User: The target is the DUF2158 domain-containing protein from Aeromonas.

Target sequence: MQDDICFHPGELVRLRSGGPDMTVNYVRANNEHVDCSWFDSALGPEPFYATFRANTLHLREALPRSRLDEQLQAGQVVRLRSGGPTMTIEYYSRDNGSEQEVSCIWFDESSHKLSSSLFHLHGLVIKDDPQRIEARAPQGVV

Starting nanobody, numbered sequentially along the chain: DVQLQASGGGSVQAGGSLRLSCVASQNVSIFKAVGWYRQVPGSQRERVALILGNVINYAGSVEGRFTISRDNAKNSIYLQMNNLKPEDSAVYYCRAYILGLYWGQGTQVTVSS

Structure prediction before any mutation:
Amino acid sequence: MQDDICFHPGELVRLRSGGPDMTVNYVRANNEHVDCSWFDSALGPEPFYATFRANTLHLREALPRSRLDEQLQAGQVVRLRSGGPTMTIEYYSRDNGSEQEVSCIWFDESSHKLSSSLFHLHGLVIKDDPQRIEARAPQGVV
Amino acid sequence: DVQLQASGGGSVQAGGSLRLSCVASQNVSIFKAVGWYRQVPGSQRERVALILGNVINYAGSVEGRFTISRDNAKNSIYLQMNNLKPEDSAVYYCRAYILGLYWGQGTQVTVSS
């Protein structure tokens, strides 16, 4: 009944033994199993999905409260919190009700194919404004 | 474009079973995701079952009672609903995803106590 650790959609997790960061899509009603997604460019352009027992995972990063009220719309540029390609939101509608699934499309740079999938709303991060992202801070003069 | 036709709804007594069908105008083997959703008047549409990649997810309220499947030869997506409860009464919609999201027309399910 009282669990020390509960996972929530959008959180970053990892297997306790290591491996990639993964994004939580869904938590089963009994909190025993967690559905996760992640990308691995070495294995292909498509995201992977797997179900894990909750006790095999540890939390890497919780979902900030400010993200719970975030609204998304078609055309926004996002990426999965656990990494992967930059994607464009193809479809998200309030008419989906309590469903928090977001359709994303992207080009795979290695294959030049258009790819697509569904992700949980809270597992997506809006791409930062390029003016606020410094790819590299200026280095001191040598 | 993808057209989806849902059918198989109806009235049944509690404890009964229904099987919903959703026929697609294109080969369902190309869909990256397929699912069933339901809506009660005055409430938001909710996910009942979703096949996404190699993972099947069910809402907790239906797990163990409902089964989603697809039949590529018949271009069809099914929802087998067993041990139905009055709380399962809703309009049920099928949904398919490829490079866009496509909804079927709803089919009413009514479960009498």

Model: Every structure and binding outcome here comes from computation rather than measurement.

User: The first step changes the binder's N to F at position 54, I to S at 56, N to L at 57 and L to M at 99. What happens?

Model: Initially, N54 hydrogen bonds to the backbone of target Y49, and the I56 backbone to target R28. N57 rests on target Y26 and hydrogen bonds to D35, while L99 touches target L114. The combination is predicted to impair binding, so the starting design stays. No reliable complex emerges. Leucine cannot keep the bond to D35, which may contribute, but no single change can be blamed.

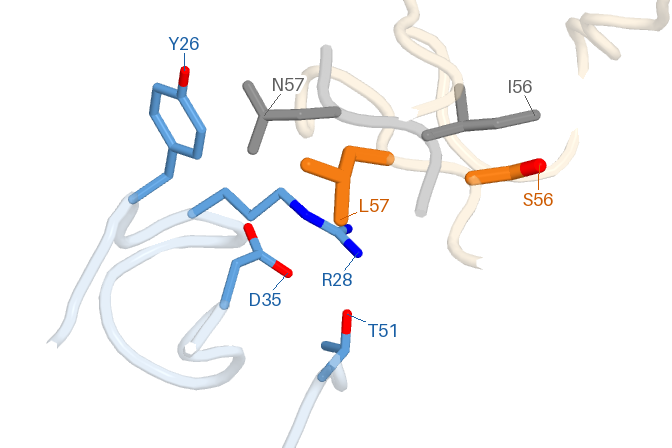
Binder N to L at 57 and I to S at 56, old side chains gray and new orange, with target Y26, R28 and D35 in blue. Dashes in these pictures mark polar contacts in a single prediction; the text follows the consensus of the predictions, so the two can differ.

User: What about Y to H at position 97, in the binder's CDR3 loop?

Model: Y97 lies against target strand residues S103, S116, S117 and L118, hydrogen bonding to S103, S116 and the backbones of C104 and S117. Histidine is computed to be favorable and is carried forward. It keeps the S103 bond and the packing against S116, S117 and L118. The smaller ring may fit more comfortably, though the contacts alone don't explain the gain.

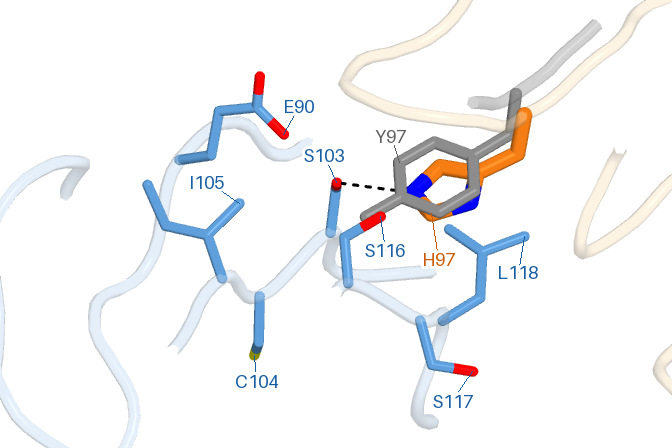
Binder Y to H at 97, with target S103, S116, S117 and L118.

User: And N to F at position 54 alone, in CDR2?

Model: In the best design so far, N54 only grazes target Y49. Phenylalanine is predicted to impair binding severely and is dropped. The binder has no dependable placement, perhaps because this loop position cannot accommodate a large ring.

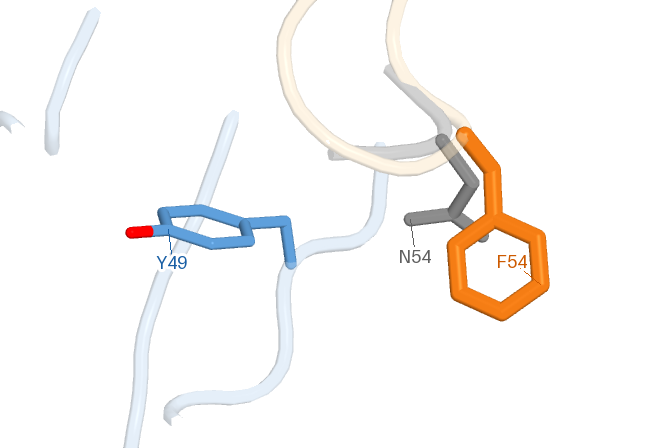
Binder N to F at 54, beside target Y49.

User: How does L to F at position 101 fare?

Model: This CDR3 leucine leans on target Y91. Predicted binding is about unchanged, so leucine stays. The ring retains Y91 and reaches target S103 and L118, and binder L52 also meets L118, but the wider contact brings no computed benefit.

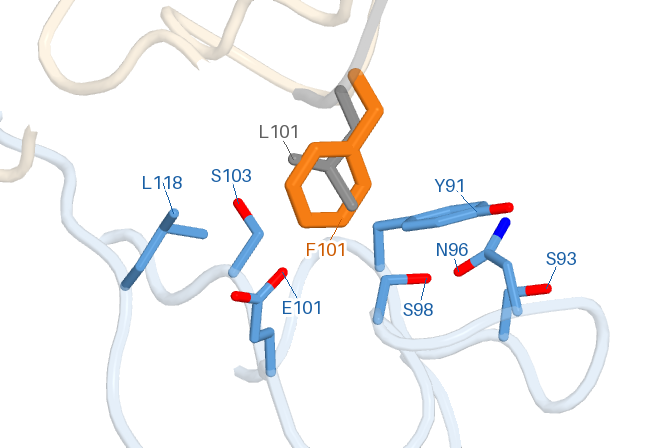
Binder L to F at 101, with target Y91, S103 and L118.

User: Suppose a step combines N to P at position 54, N to Q at 57, I to Y at 98 and L to F at 101.

Model: Beforehand, N54 brushes target Y49, N57 contacts target Y26 and D35, the I98 backbone bonds to target S116, and L101 touches target Y91. Together the changes are predicted to improve binding, and all are kept.

P54 now sits against Y49. Q57 keeps Y26 and the D35 hydrogen bond while also packing against D35, and F101 spans target Y91, S103 and L118. Y98 hardly reaches S116, which bonds to the binder's L99 backbone instead. Binder R47 gains a salt bridge to target E101. Target Y26 loses contact with binder R47 and L50 but bonds to the binder's Y58 backbone. Proline may steady CDR2, though the credit belongs to the whole set.

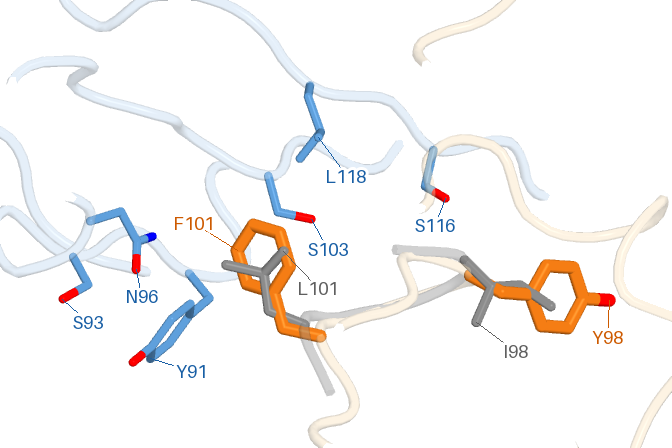
Binder L to F at 101 and I to Y at 98, with target Y91, S103, S116 and L118.

User: What does G to T at position 100 do?

Model: G100, in CDR3, hydrogen bonds through its backbone to target E90. The change is computed to be favorable and joins the best design so far. Threonine also bonds to E90. Its hydroxyl suits a carboxylate partner, and it may make the loop less floppy.

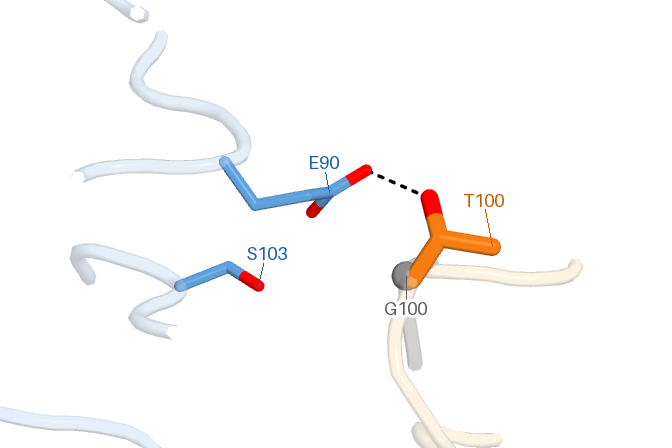
Binder G to T at 100, with target E90 and S103.

User: And F to Y at position 101?

Model: F101 nestles against target Y91, S103 and L118. Tyrosine is computed to be strongly unfavorable, so phenylalanine remains. No convincing bound arrangement is found. The added hydroxyl may lack room, or be buried without a partner.

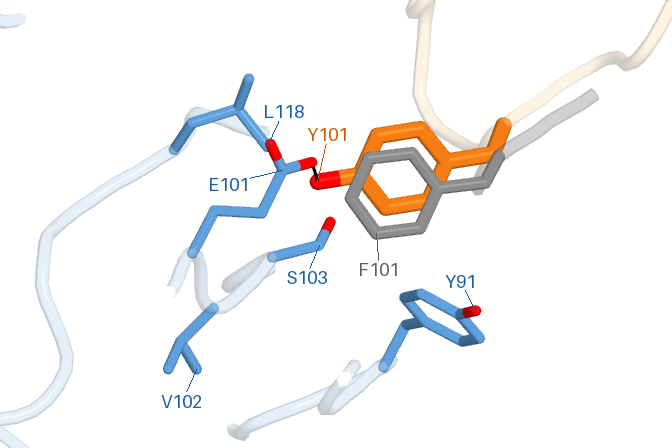
Binder F to Y at 101, with target Y91, S103 and L118.

User: What follows from L to G at position 99?

Model: The L99 side chain meets target L114, and its backbone bonds to target S116. Glycine is predicted to impair binding greatly and is discarded. It merely skims target E90, I105 and S116. Salt bridges appear from binder R47 to target E99 and binder E63 to target R28, without compensating. Leucine probably provides both hydrophobic contact and loop stability.

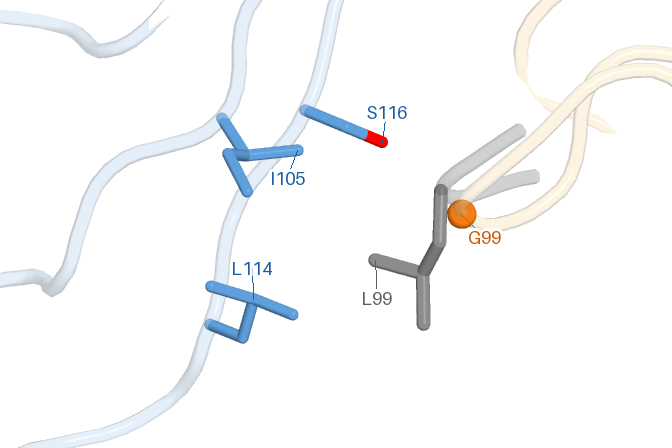
Binder L to G at 99, with target I105, L114 and S116.

User: How about Y to M at position 58?

Model: Y58, in CDR2, hydrogen bonds through its backbone to target Y26. The change is computed to be roughly neutral, and tyrosine stays. Methionine makes the same bond, although binder R47 loses its packing against target E101. A backbone contact plausibly depends little on the side chain.

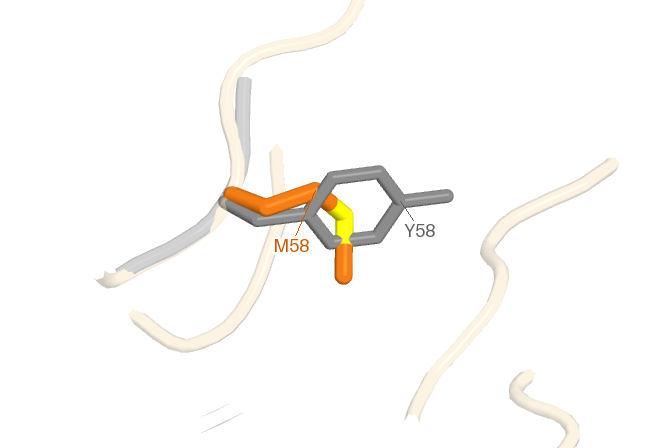
Binder Y to M at 58, with no target residue near enough to draw.

User: What happens with H to M at position 97?

Model: H97 bonds to target S103 and lies along S116, S117 and L118. Methionine is predicted to impair binding sharply, so histidine is retained. The complex cannot be modelled with confidence. Both histidine and tyrosine offer a ring that can hydrogen bond, which this serine-rich patch may need.

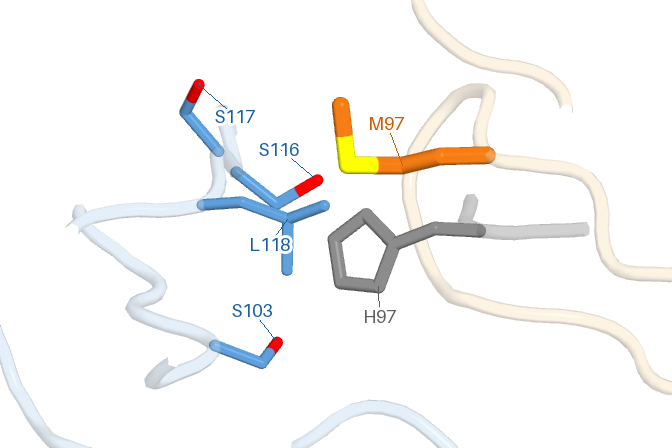
Binder H to M at 97, with target S103, S116, S117 and L118.

User: And R to Y at position 95?

Model: R95, at the base of CDR3, forms a salt bridge with target E101. Replacing it is computed to be highly unfavorable, and arginine stays. There is no trustworthy structure to inspect, but losing the positive charge opposite E101 is a likely cause.

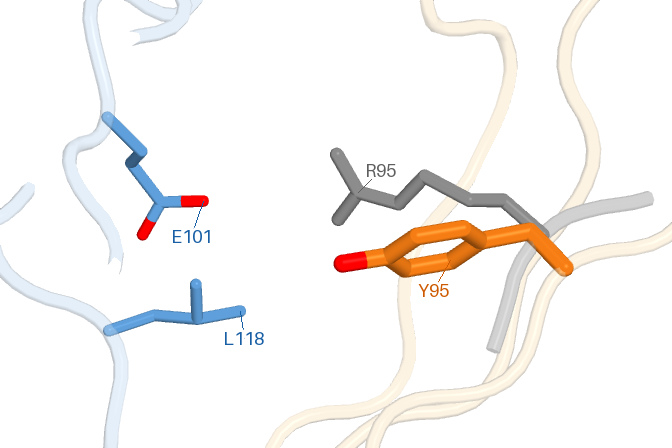
Binder R to Y at 95, with target E101 and L118.

User: What about combining A to V at position 33, H to N at 97, L to V at 99 and T to K at 100?

Model: A33, in CDR1, touches target L118. H97 engages target S103 and S116 through L118, L99 meets target L114 and S116, and T100 bonds to target E90. This step is predicted to impair binding heavily, and none of it is kept. Its geometry is uncertain. Lysine could in principle pair with E90, but reshaping so many neighbors may spoil the fit, and their effects cannot be separated.

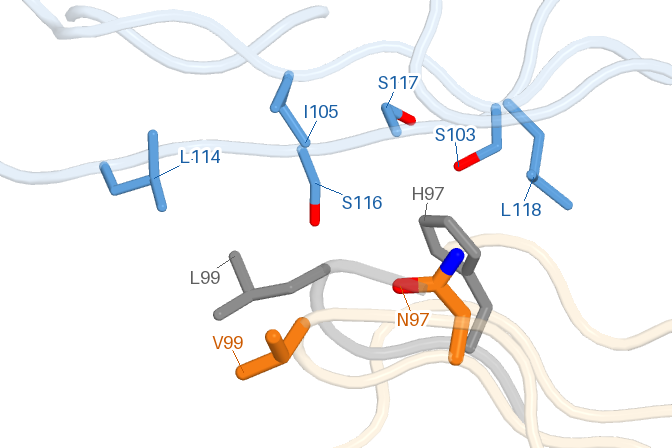
Binder H to N at 97 and L to V at 99, laid onto the earlier design's pose, with target S103, L114, S116 and L118.

User: How does L to W at position 52 fare?

Model: L52, in CDR2, rests against target Y49. Tryptophan is computed to be very unfavorable and is set aside. The binder finds no clear docking position, possibly because the indole ring is too bulky.

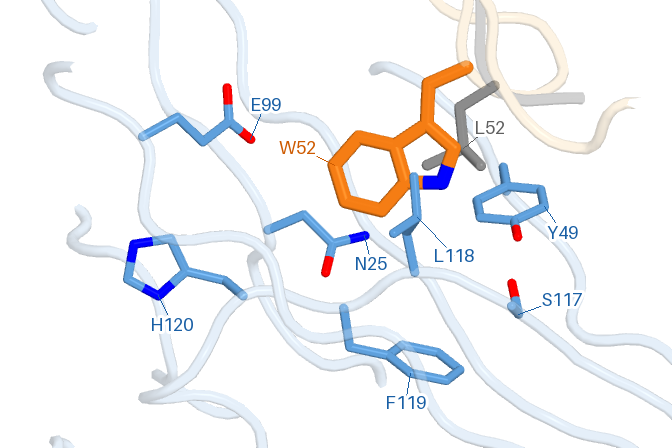
Binder L to W at 52, with target N25, Y49 and L118.

User: And A to L at position 33?

Model: The A33 methyl group contacts target L118. Leucine is predicted to impair binding by a wide margin, so alanine stays. No credible complex results. The space probably fits only a small side chain, which would also agree with the combination containing valine here.

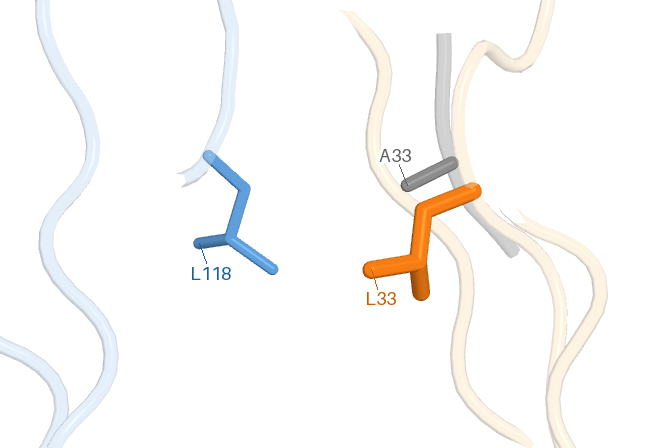
Binder A to L at 33, beside target L118.

User: What does F to I at position 101 do?

Model: F101 covers target Y91, S103 and L118. Isoleucine is computed to be unfavorable and is not adopted. It touches only Y91. Shorter reach may matter, but leucine had the same limitation and matched phenylalanine earlier, so isoleucine's branching near the backbone or the altered neighboring residues may contribute.

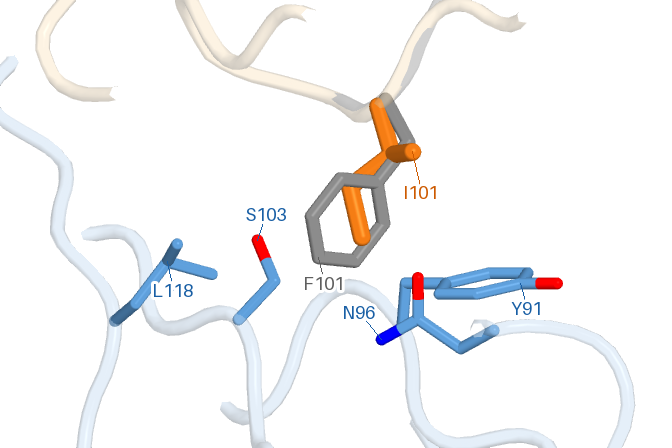
Binder F to I at 101, with target Y91, S103 and L118.

User: Suppose a step makes A to V at position 33, Y to F at 58, T to N at 100 and F to T at 101.

Model: A33 touches target L118, the Y58 backbone bonds to target Y26, T100 bonds to target E90, and F101 meets target Y91, S103 and L118. The set is predicted to impair binding severely, leaving the best design so far unchanged. Its contacts cannot be assigned reliably. Crowding at 33 and losing the ring at 101 are plausible causes, but neither is isolated.

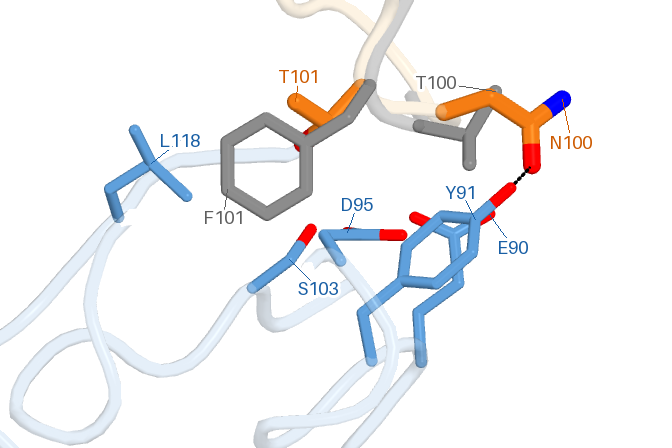
Binder F to T at 101 and T to N at 100, with target E90, Y91, S103 and L118.

User: How about L to V at position 52?

Model: L52 sits against target Y49. Valine is computed to be strongly unfavorable, so leucine remains. No well-defined binding mode appears. Valine may be too short to reach Y49, which, alongside the tryptophan result, suggests a narrow size preference.

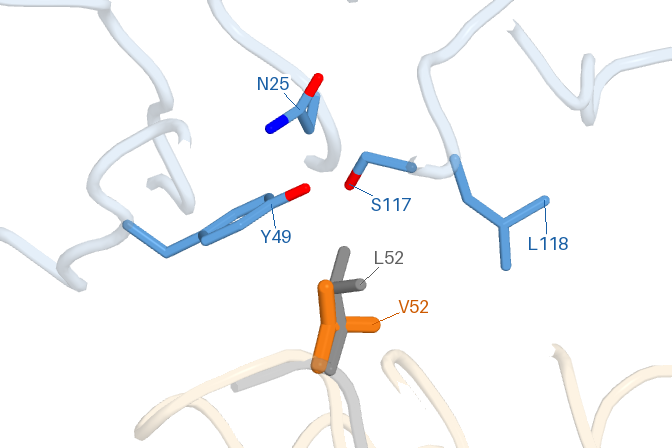
Binder L to V at 52, with target N25, Y49 and L118.

User: And Y to P at position 98?

Model: Y98 makes only glancing contact with target S116. Proline is predicted to impair binding greatly, and tyrosine stays. The bound structure is unresolved. Proline restricts the backbone and removes its amide hydrogen, so it may distort CDR3 between binder H97 and L99.

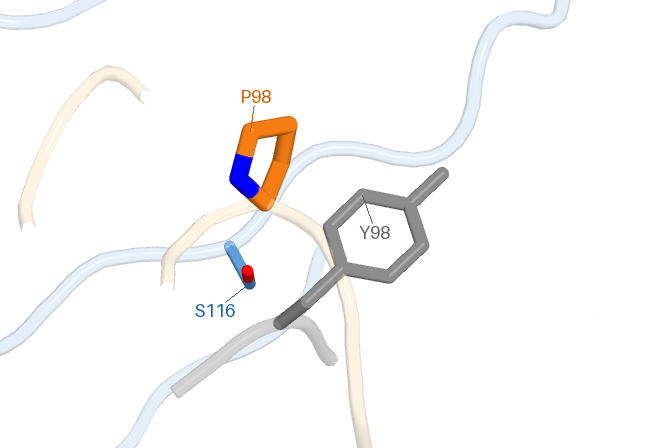
Binder Y to P at 98, beside target S116.

User: Which design is best overall, and what does this target want?

Model: The best design carries N to P at position 54, N to Q at 57, Y to H at 97, I to Y at 98, G to T at 100 and L to F at 101. Together these are predicted to improve binding greatly over the start, with moderate confidence in the modelled interface.

Final sequence: DVQLQASGGGSVQAGGSLRLSCVASQNVSIFKAVGWYRQVPGSQRERVALILGPVIQYAGSVEGRFTISRDNAKNSIYLQMNNLKPEDSAVYYCRAHYLTFYWGQGTQVTVSS

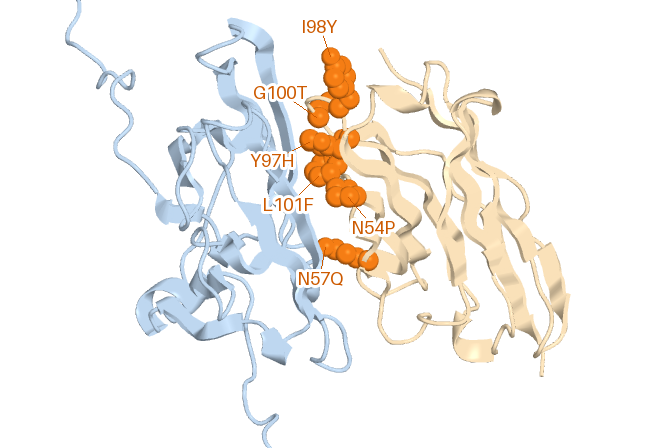
The final complex, target pale blue and binder pale orange, with side chains that differ from the start as orange spheres.

The predictions favor a CDR3 fitted closely to the target's strands. That means a positive R95 opposite target E101, a compact polar ring at 97 bonding to target S103, leucine at 99 against target L114, and threonine at 100 for target E90. Phenylalanine suits 101, beside target Y91, although leucine does as well in an earlier design.

Elsewhere, they favor a small A33 against target L118 and a medium-sized hydrophobic L52 against target Y49. Binder P54 and Q57, facing target Y49 and D35 respectively, are supported only as part of a combination. Position 58 makes its contact through the backbone and tolerates methionine.

The predictions argue against added bulk at 33, tryptophan or valine at 52, phenylalanine at 54, tyrosine in place of the charge at 95, methionine at 97, proline at 98, glycine at 99, and tyrosine or isoleucine at 101.